Designing a minibinder against a TLDc domain-containing protein

The starting design is a helical minibinder of 65 residues that rests its second helix and the following loop against a TLDc domain-containing protein from Polysphondylium violaceum.

Target sequence: MSDKVSNTCKDMEFCKQDLLFLRKSIIIENSSFKIINDWIDDNKTIDFDLLYKAKDDFSGSLFHSACDDKGATITLIETTEGDVFGGYNSQSWNCDGDNKWYGDDKCFIFTLVNKHGIKPTKYSPRNKDYVRSIKSSGPLFGGGYDIGIGIRSYQSFPHTYHDTTGKGGSTLTPTKEFTIKTIEIYKCI

Starting binder: MNLFDSVDMTPEDKEEAQRLFDEFMAKAARGEFKSGDPAFDLQTYLFERGLPIPLDAARRVLARQ

A model of the two together, with the target as the first chain:
């Protein structure tokens, strides 16, 4: 941490208020960002800068305008049913490619809150269909789509990403289709 | 016959999927898709139009063609 905080009582009250406002996400607490940080690289402190946020009005074009060509990103999704999951794209999103799957074996998806009580778990890829960019859609993780954000958001985990916790297609959400309550996408620096 | 009868979707979605599939095949015949994998192209075509299906369902539908 490069910032220093003053030692006065006024500064302590201000820091308490700043901690309440320094919560980066309305989906997860800051401690969950440490878990994600360590999944990406436990030897580095990663800064997470918000690029895009939507509630019940997700837009593929706005997602691409905000997130394309920004390098590695984390996607955080909270459903209307309270499930929390997401994905890490180690490369940039884009919408001008050849519509092929891309990425690398550093990509992963994860669950943080689910209906099975599975503790925060990262799922690594078992094949090369890591991520895909489509002009009219949001983030696409996995060839299934393991997670697909669009007009009707959809998950068919596991396909590309390996199910190490054994709950199959109900791991991320109870049903194949889900409704986004909040989606947030962060640049990883 | 509806090629989507074995896919887990509502009857209304199956009817729309069949209509979109016919549209997709006409576009594919004109060379409008670039990915080199028709199953990914079909899945994408349907997903963009609000009809998500798994990739293996797209493969099965194409195999029944």
């Amino acid at each position: 941490m490069s910032d220093k905080v003053s030692n006065t009582c006024k500064d302590m009250e201000f820091c308490k208020q700043d901690l309440l406002f320094l919560r980066k996400s309305i989906i997860i607490e800051n401690s969950s960002f440490k878990i994600i940080n360590d999944w990406i690289d436990d030897n580095k402190t990663i800064d997470f800068d918000l690029l895009y946020k939507a509630k019940d009005d997700f837009s593929g074009s706005l997602f691409h305008s905000a997130c394309d060509d920004k390098g590695a990103t984390i996607t955080l999704i909270e459903t209307t049913e309270g499930d929390v999951f997401g994905g890490y794209n180690s490369q940039s999103w884009n919408c001008d490619g050849d519509n092929k799957w891309y990425g690398d074996d550093k990509c992963f998806i994860f669950t943080l809150v689910n209906k099975h009580g599975i503790k925060p778990t990262k799922y690594s890829p078992r094949n090369k269909d890591y991520v895909r960019s489509i002009k009219s859609s949001g983030p696409l993780f996995g060839g299934g789509y393991d997670i697909g954000i669009g007009i009707r958001s959809y998950q068919s985990f596991p396909h590309t990403y390996h199910d190490t916790t054994g709950k199959g297609g109900s791991t991320l959400t109870p049903t194949k289709e889900f409704t986004i309550k909040t989606i947030e996408i962060y640049k990883c620096i | 016959m509806n090629l989507f009868d074995s896919v887990d979707m509502t009857p209304e979605d199956k009817e729309e999927a069949q209509r979109l599939f016919d549209e997709f095949m006409a576009k594919a015949a004109r060379g409008e898709f670039k990915s080199g994998d028709p199953a990914f192209d079909l899945q994408t075509y349907l997903f963009e139009r609000g009809l998500p299906i798994p990739l293996d369902a797209a493969r099965r539908v194409l195999a029944r063609q």

From the binder's second helix, Phe40 lies against target Trp101 and Arg132, Gln43 hydrogen-bonds to the backbone of target Gly144, and Phe47 sits among target Ser137, Leu140, Tyr145 and Gly148 to Gly150. Binder Asp13 forms a salt bridge with target Arg152. All structures here are computed, and every verdict on binding comes from a prediction of the interface, not a measurement. Each candidate is made from, and compared with, the best design so far, called the current lead.

The first candidate carries Pro52Val + Pro54Lys, and predicted binding is reduced. In the binder's loop, Pro52 touches target Arg152 and Tyr154, and Pro54 also meets Tyr154. Valine keeps only Tyr154, while lysine finds no lasting partner. Removing both prolines may also loosen the loop.

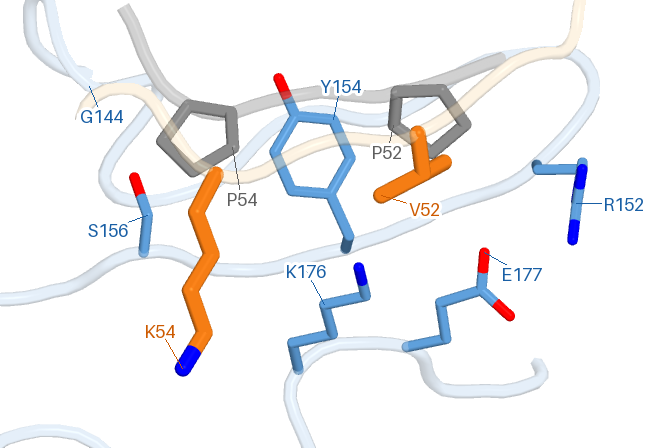
Pro52Val + Pro54Lys near target Arg152 and Tyr154, with old side chains gray, new ones orange and target residues blue. Throughout, dashed lines are the polar contacts of just the one model drawn; the discussion ignores those that don't recur across predictions.

Glu48Arg is expected to reduce affinity sharply. This helix position still touches target Ile134 but gives up its hydrogen bond to target Ser136. A carboxylate can accept a bond from the serine hydroxyl, a role that arginine probably cannot fill.

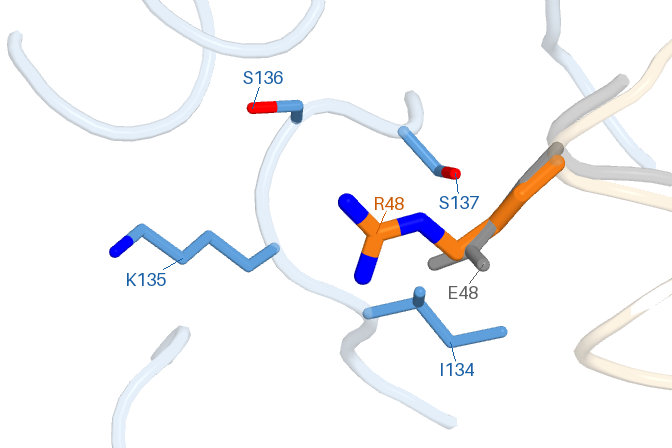
Glu48Arg beside target Ile134 and Ser136.

With Phe47His, the modelled interface deteriorates greatly. Histidine retains target Leu140 and Tyr145 and hydrogen-bonds to target Ser137, but loses the strand from Gly148 to Gly150. A smaller, polar ring seems a poor match for this largely nonpolar pocket.

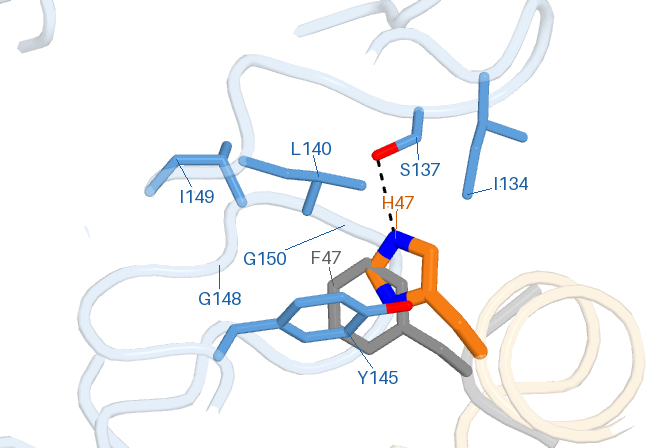
Phe47His among target Ser137, Leu140, Tyr145 and Ile149.

Ser35Asn leaves predicted binding unchanged, and the lead stays. In this binder loop, serine only brushes target Asp98 and Lys100, and asparagine only Lys100, so little appears to be at stake.

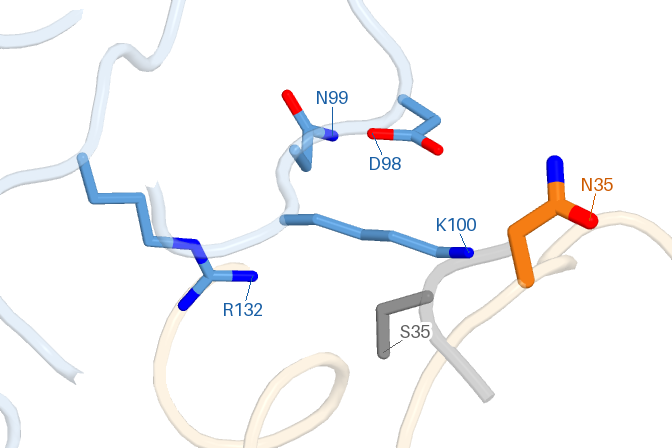
Ser35Asn near target Asp98 and Lys100.

Phe40Tyr + Arg59Gln makes no appreciable difference to predicted affinity and is not kept. Tyrosine stays against target Trp101, trading contact with target Arg132 for a hydrogen bond to target Asp129. In the binder's third helix, glutamine drops arginine's faint contact with target His159.

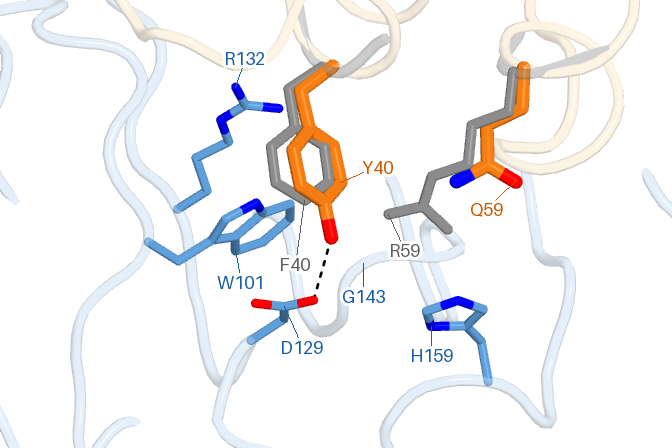
Phe40Tyr + Arg59Gln with target Trp101, Asp129, Arg132 and His159.

For Ser35Lys + Pro54Lys, predicted affinity is lower. Position 35 remains peripheral, while binder Lys54 leaves target Tyr154 for Gly144, Ser156 and His159. Both candidates containing Pro54Lys have fared worse, which casts suspicion on it, although neither tests it alone.

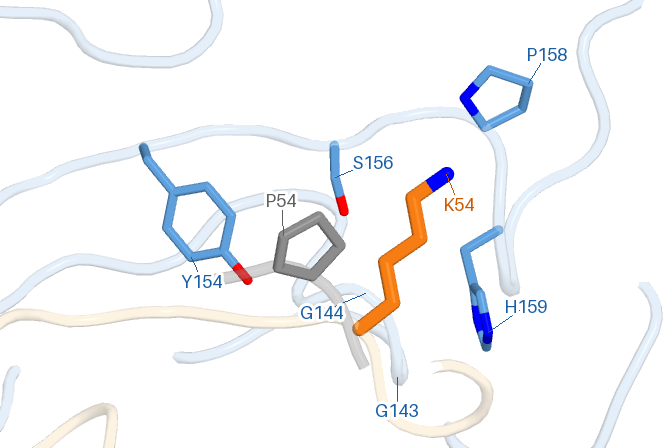
Pro54Lys near target Gly144, Tyr154, Ser156 and His159.

Phe47Ala is predicted to impair binding severely, and the binder can no longer be placed reliably. A methyl group presumably leaves empty the space that the ring fills between target Leu140, Tyr145 and Ile149.

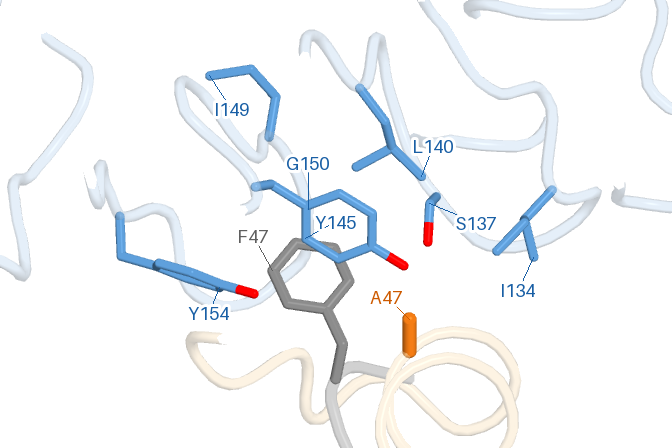
Phe47Ala with target Leu140, Tyr145 and Ile149.

Phe40Tyr + Thr44Tyr is expected to enhance affinity, and it becomes the current lead. Binder Tyr40 again hydrogen-bonds to target Asp129. Tyr44 gives up threonine's bond to target Arg132 but stays against target Ile134, where a broad ring may cover more nonpolar surface. The earlier neutral candidate containing Phe40Tyr hints that position 44 matters, without isolating it.

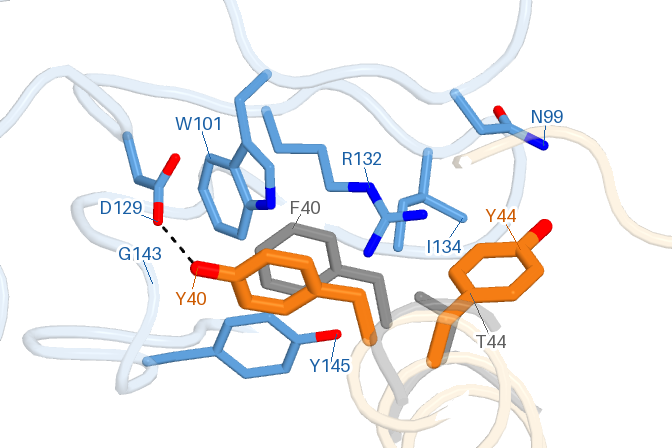
Phe40Tyr + Thr44Tyr with target Trp101, Asp129, Arg132 and Ile134.

Predicted binding is reduced by Pro52Met. Methionine keeps target Tyr154 and reaches Lys176, but leaves Arg152 and Glu177. Hydrogen bonds rearrange elsewhere, and binder Pro54 slips off target Tyr154, suggesting that proline's rigidity helps position this loop.

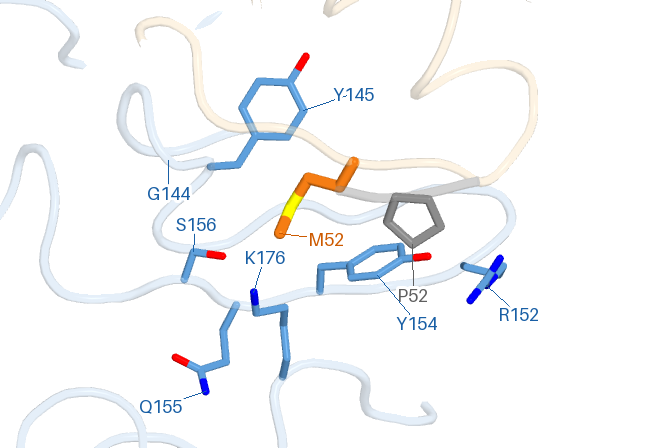
Pro52Met near target Arg152, Tyr154 and Lys176.

Arg49Glu + Ile53Lys gives much lower predicted affinity, with no trustworthy binding arrangement. In the lead, binder Arg49 only grazes target Ile151, and Ile53 only grazes target Gly144 and Tyr154. These slight contacts do not explain so large a loss.

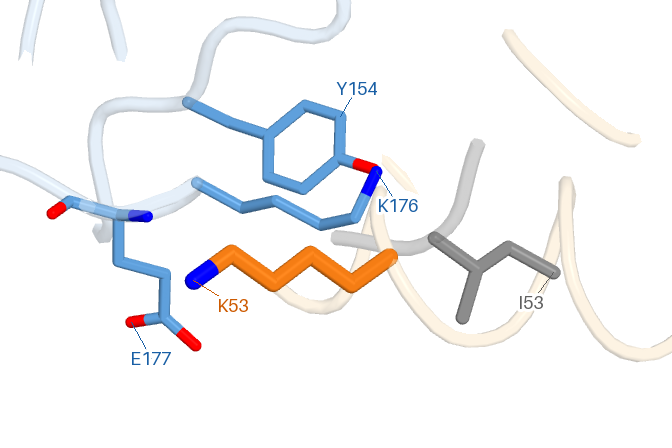
Ile53Lys laid onto the current lead's pose, near target Tyr154, Lys176 and Glu177.

With Gln43Glu + Phe47His, predicted binding is greatly reduced and the binder's position becomes uncertain. Glutamine bonds to the backbone of target Gly144 and leans on Tyr145, whereas glutamate adds a charge and cannot donate a side-chain hydrogen bond. Phe47His is already damaging alone, so the glutamate's share is unknown.

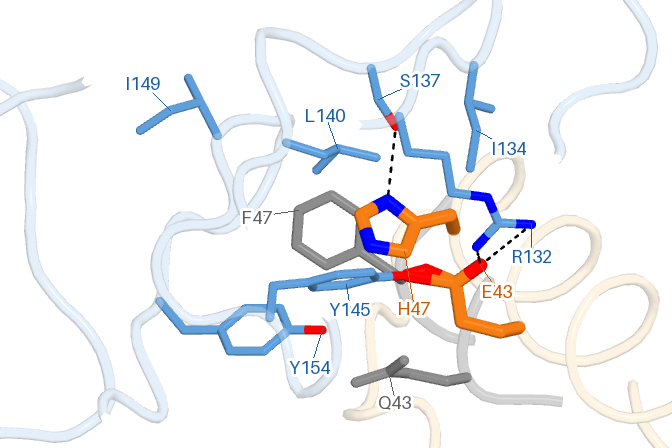
Gln43Glu + Phe47His with target Arg132, Leu140 and Tyr145.

Phe47Tyr causes a large deterioration of the modelled interface. The ring still meets target Leu140 and Tyr145, but hydrogen bonds to the backbone of target Ile149 and Gly150 replace the close packing along that strand. The new bonds apparently do not repay the cost of fitting a hydroxyl into the pocket.

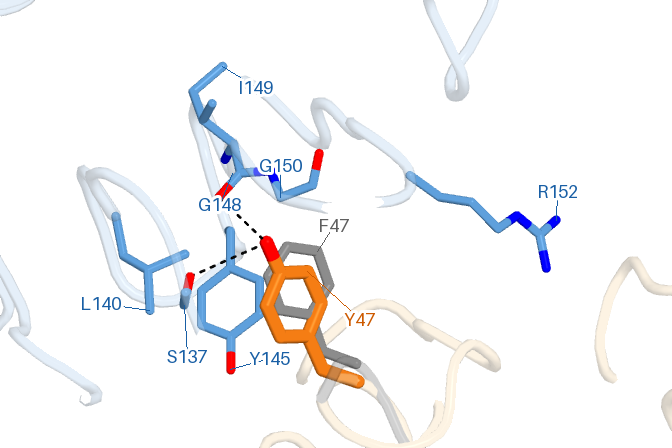
Phe47Tyr among target Leu140, Tyr145, Ile149 and Gly150.

Ser35Asn + Phe47Met is predicted to impair binding. Position 35 remains at the fringe. Methionine keeps target Tyr145, Gly148 and Ile149 and gains Ile134, but loses Leu140 and Gly150, while binder Glu48 loses its bond to target Ser136. The flexible chain may fit this pose less well, although the substitutions are not separated here.

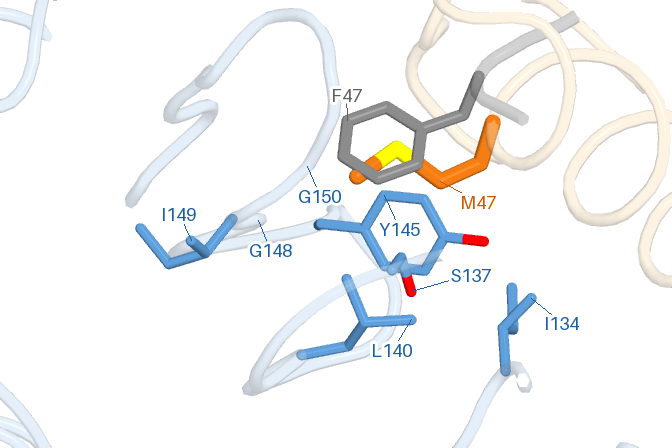
Phe47Met among target Ile134, Leu140, Tyr145 and Ile149.

For Asp41Trp + Phe47His, predicted affinity is far lower, and no dependable pose emerges. Binder Asp41 has only a glancing contact with target Arg132 in the lead. Histidine in the pocket could account for the loss, so little is learned about tryptophan.

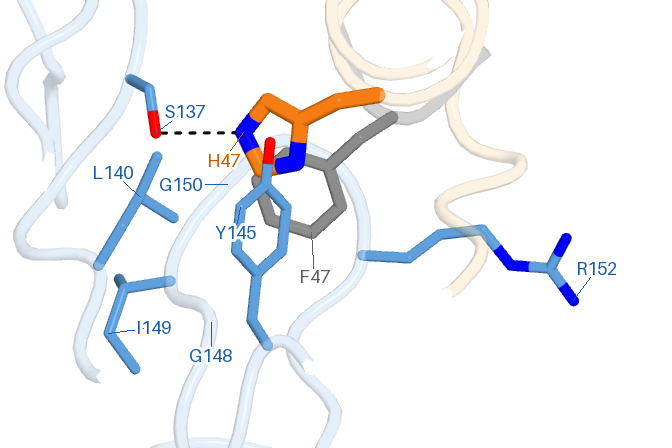
Phe47His with target Leu140, Tyr145 and Gly150.

With Tyr40Gln, predicted binding is improved, and this candidate takes over as the current lead. Tyrosine's contact with target Trp101 and its bond to Asp129 give way to light touches on those residues and Arg132. The contacts do not explain the gain, but an aromatic ring appears unnecessary here.

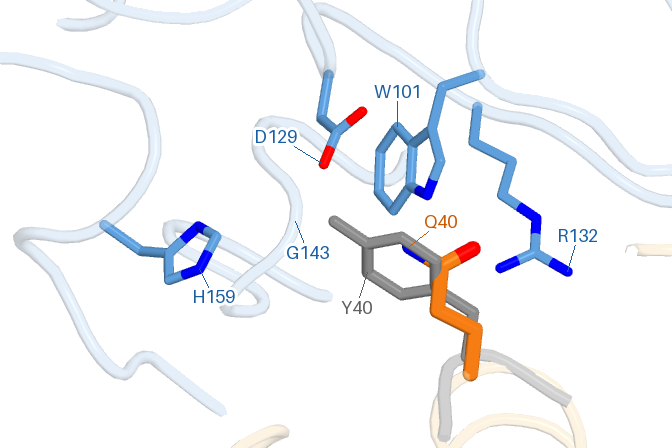
Tyr40Gln near target Trp101, Asp129 and Arg132.

The modelled interface improves with Gly50Ala, which is carried into the current lead. At the start of the binder's loop, glycine's backbone hydrogen bond to target Arg152 is replaced by alanine resting against that residue, and the pose shifts. Binder Asp13 loses its salt bridge, but Lys34 bonds to the backbone of target Gly97, and Gln40 to that of target Trp101. The benefit may come from this reseating as much as from the methyl group.

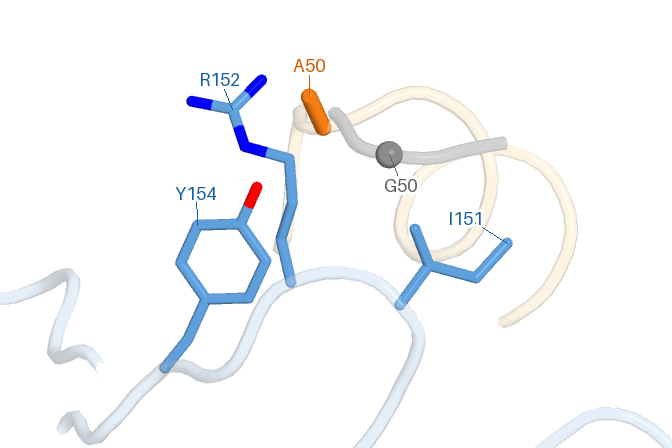
Gly50Ala beside target Ile151, Arg152 and Tyr154.

Gln43Glu + Tyr44Glu is expected to reduce affinity drastically, leaving the binder without a credible placement. In the lead, Gln43 bonds to target Trp101 and the Gly143 backbone, while Tyr44 covers target Ile134 and Ser137 and bonds to Ser136. Adjacent negative charges probably suit this partly nonpolar surface poorly, but neither can be blamed individually.

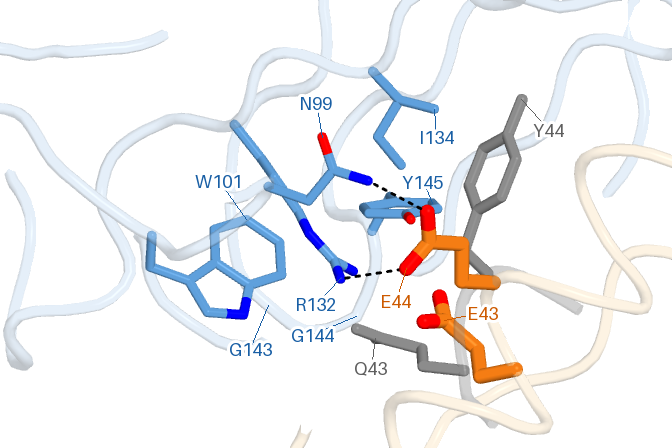
Gln43Glu + Tyr44Glu with target Trp101, Ile134, Gly143 and Tyr145.

Phe47Met leaves predicted affinity essentially level and is not adopted. Methionine touches target Ile134 and Tyr145, giving up Leu140, Gly148, Gly150 and Tyr154, while binder Asp13 regains its salt bridge to target Arg152. That may compensate, and the contrast with the earlier methionine candidate suggests that tolerance depends on the surrounding design.

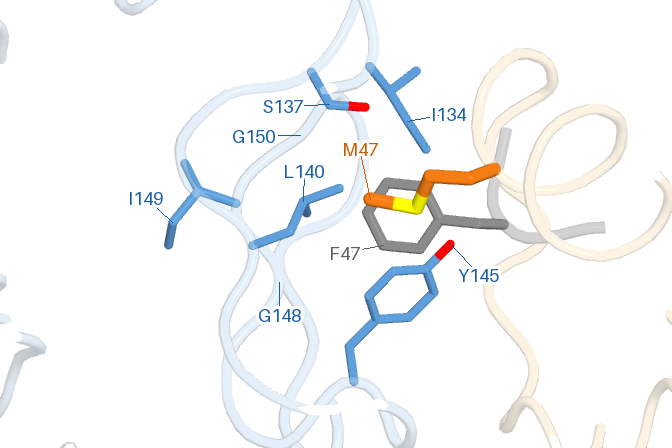
Phe47Met with target Ile134, Leu140, Tyr145 and Gly150.

The best design overall differs from the start by Phe40Gln + Thr44Tyr + Gly50Ala. Its predicted binding is greatly improved, and its interface is modelled with confidence.

Final binder: MNLFDSVDMTPEDKEEAQRLFDEFMAKAARGEFKSGDPAQDLQYYLFERALPIPLDAARRVLARQ

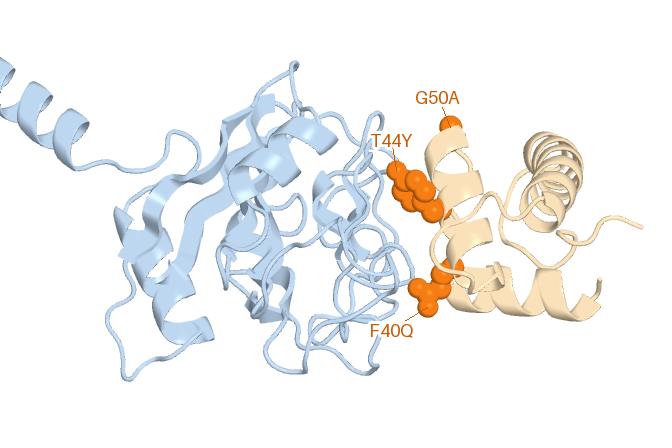
The final complex, with the target pale blue, the binder pale orange and side chains that differ from the start as orange spheres.

The predictions favor a large nonpolar side chain at binder position 47, in the pocket around target Leu140 and Tyr145. Phenylalanine is the most dependable choice, methionine is tolerated in the final setting, and alanine, histidine and tyrosine fare very poorly. Around this anchor, the favored design has Tyr44 over target Ile134, Glu48 bonding to target Ser136, and neutral glutamines at 40 and 43 bonding near target Trp101. In the binder's loop, the predictions favor a small alanine at 50 against target Arg152, with prolines retained at 52 and 54.

They argue against arginine at 48 and against the combinations that put glutamate at 43 and 44, or glutamate at 49 with lysine at 53. They also give no reason to add hydrogen bonds at the expense of nonpolar packing in the pocket.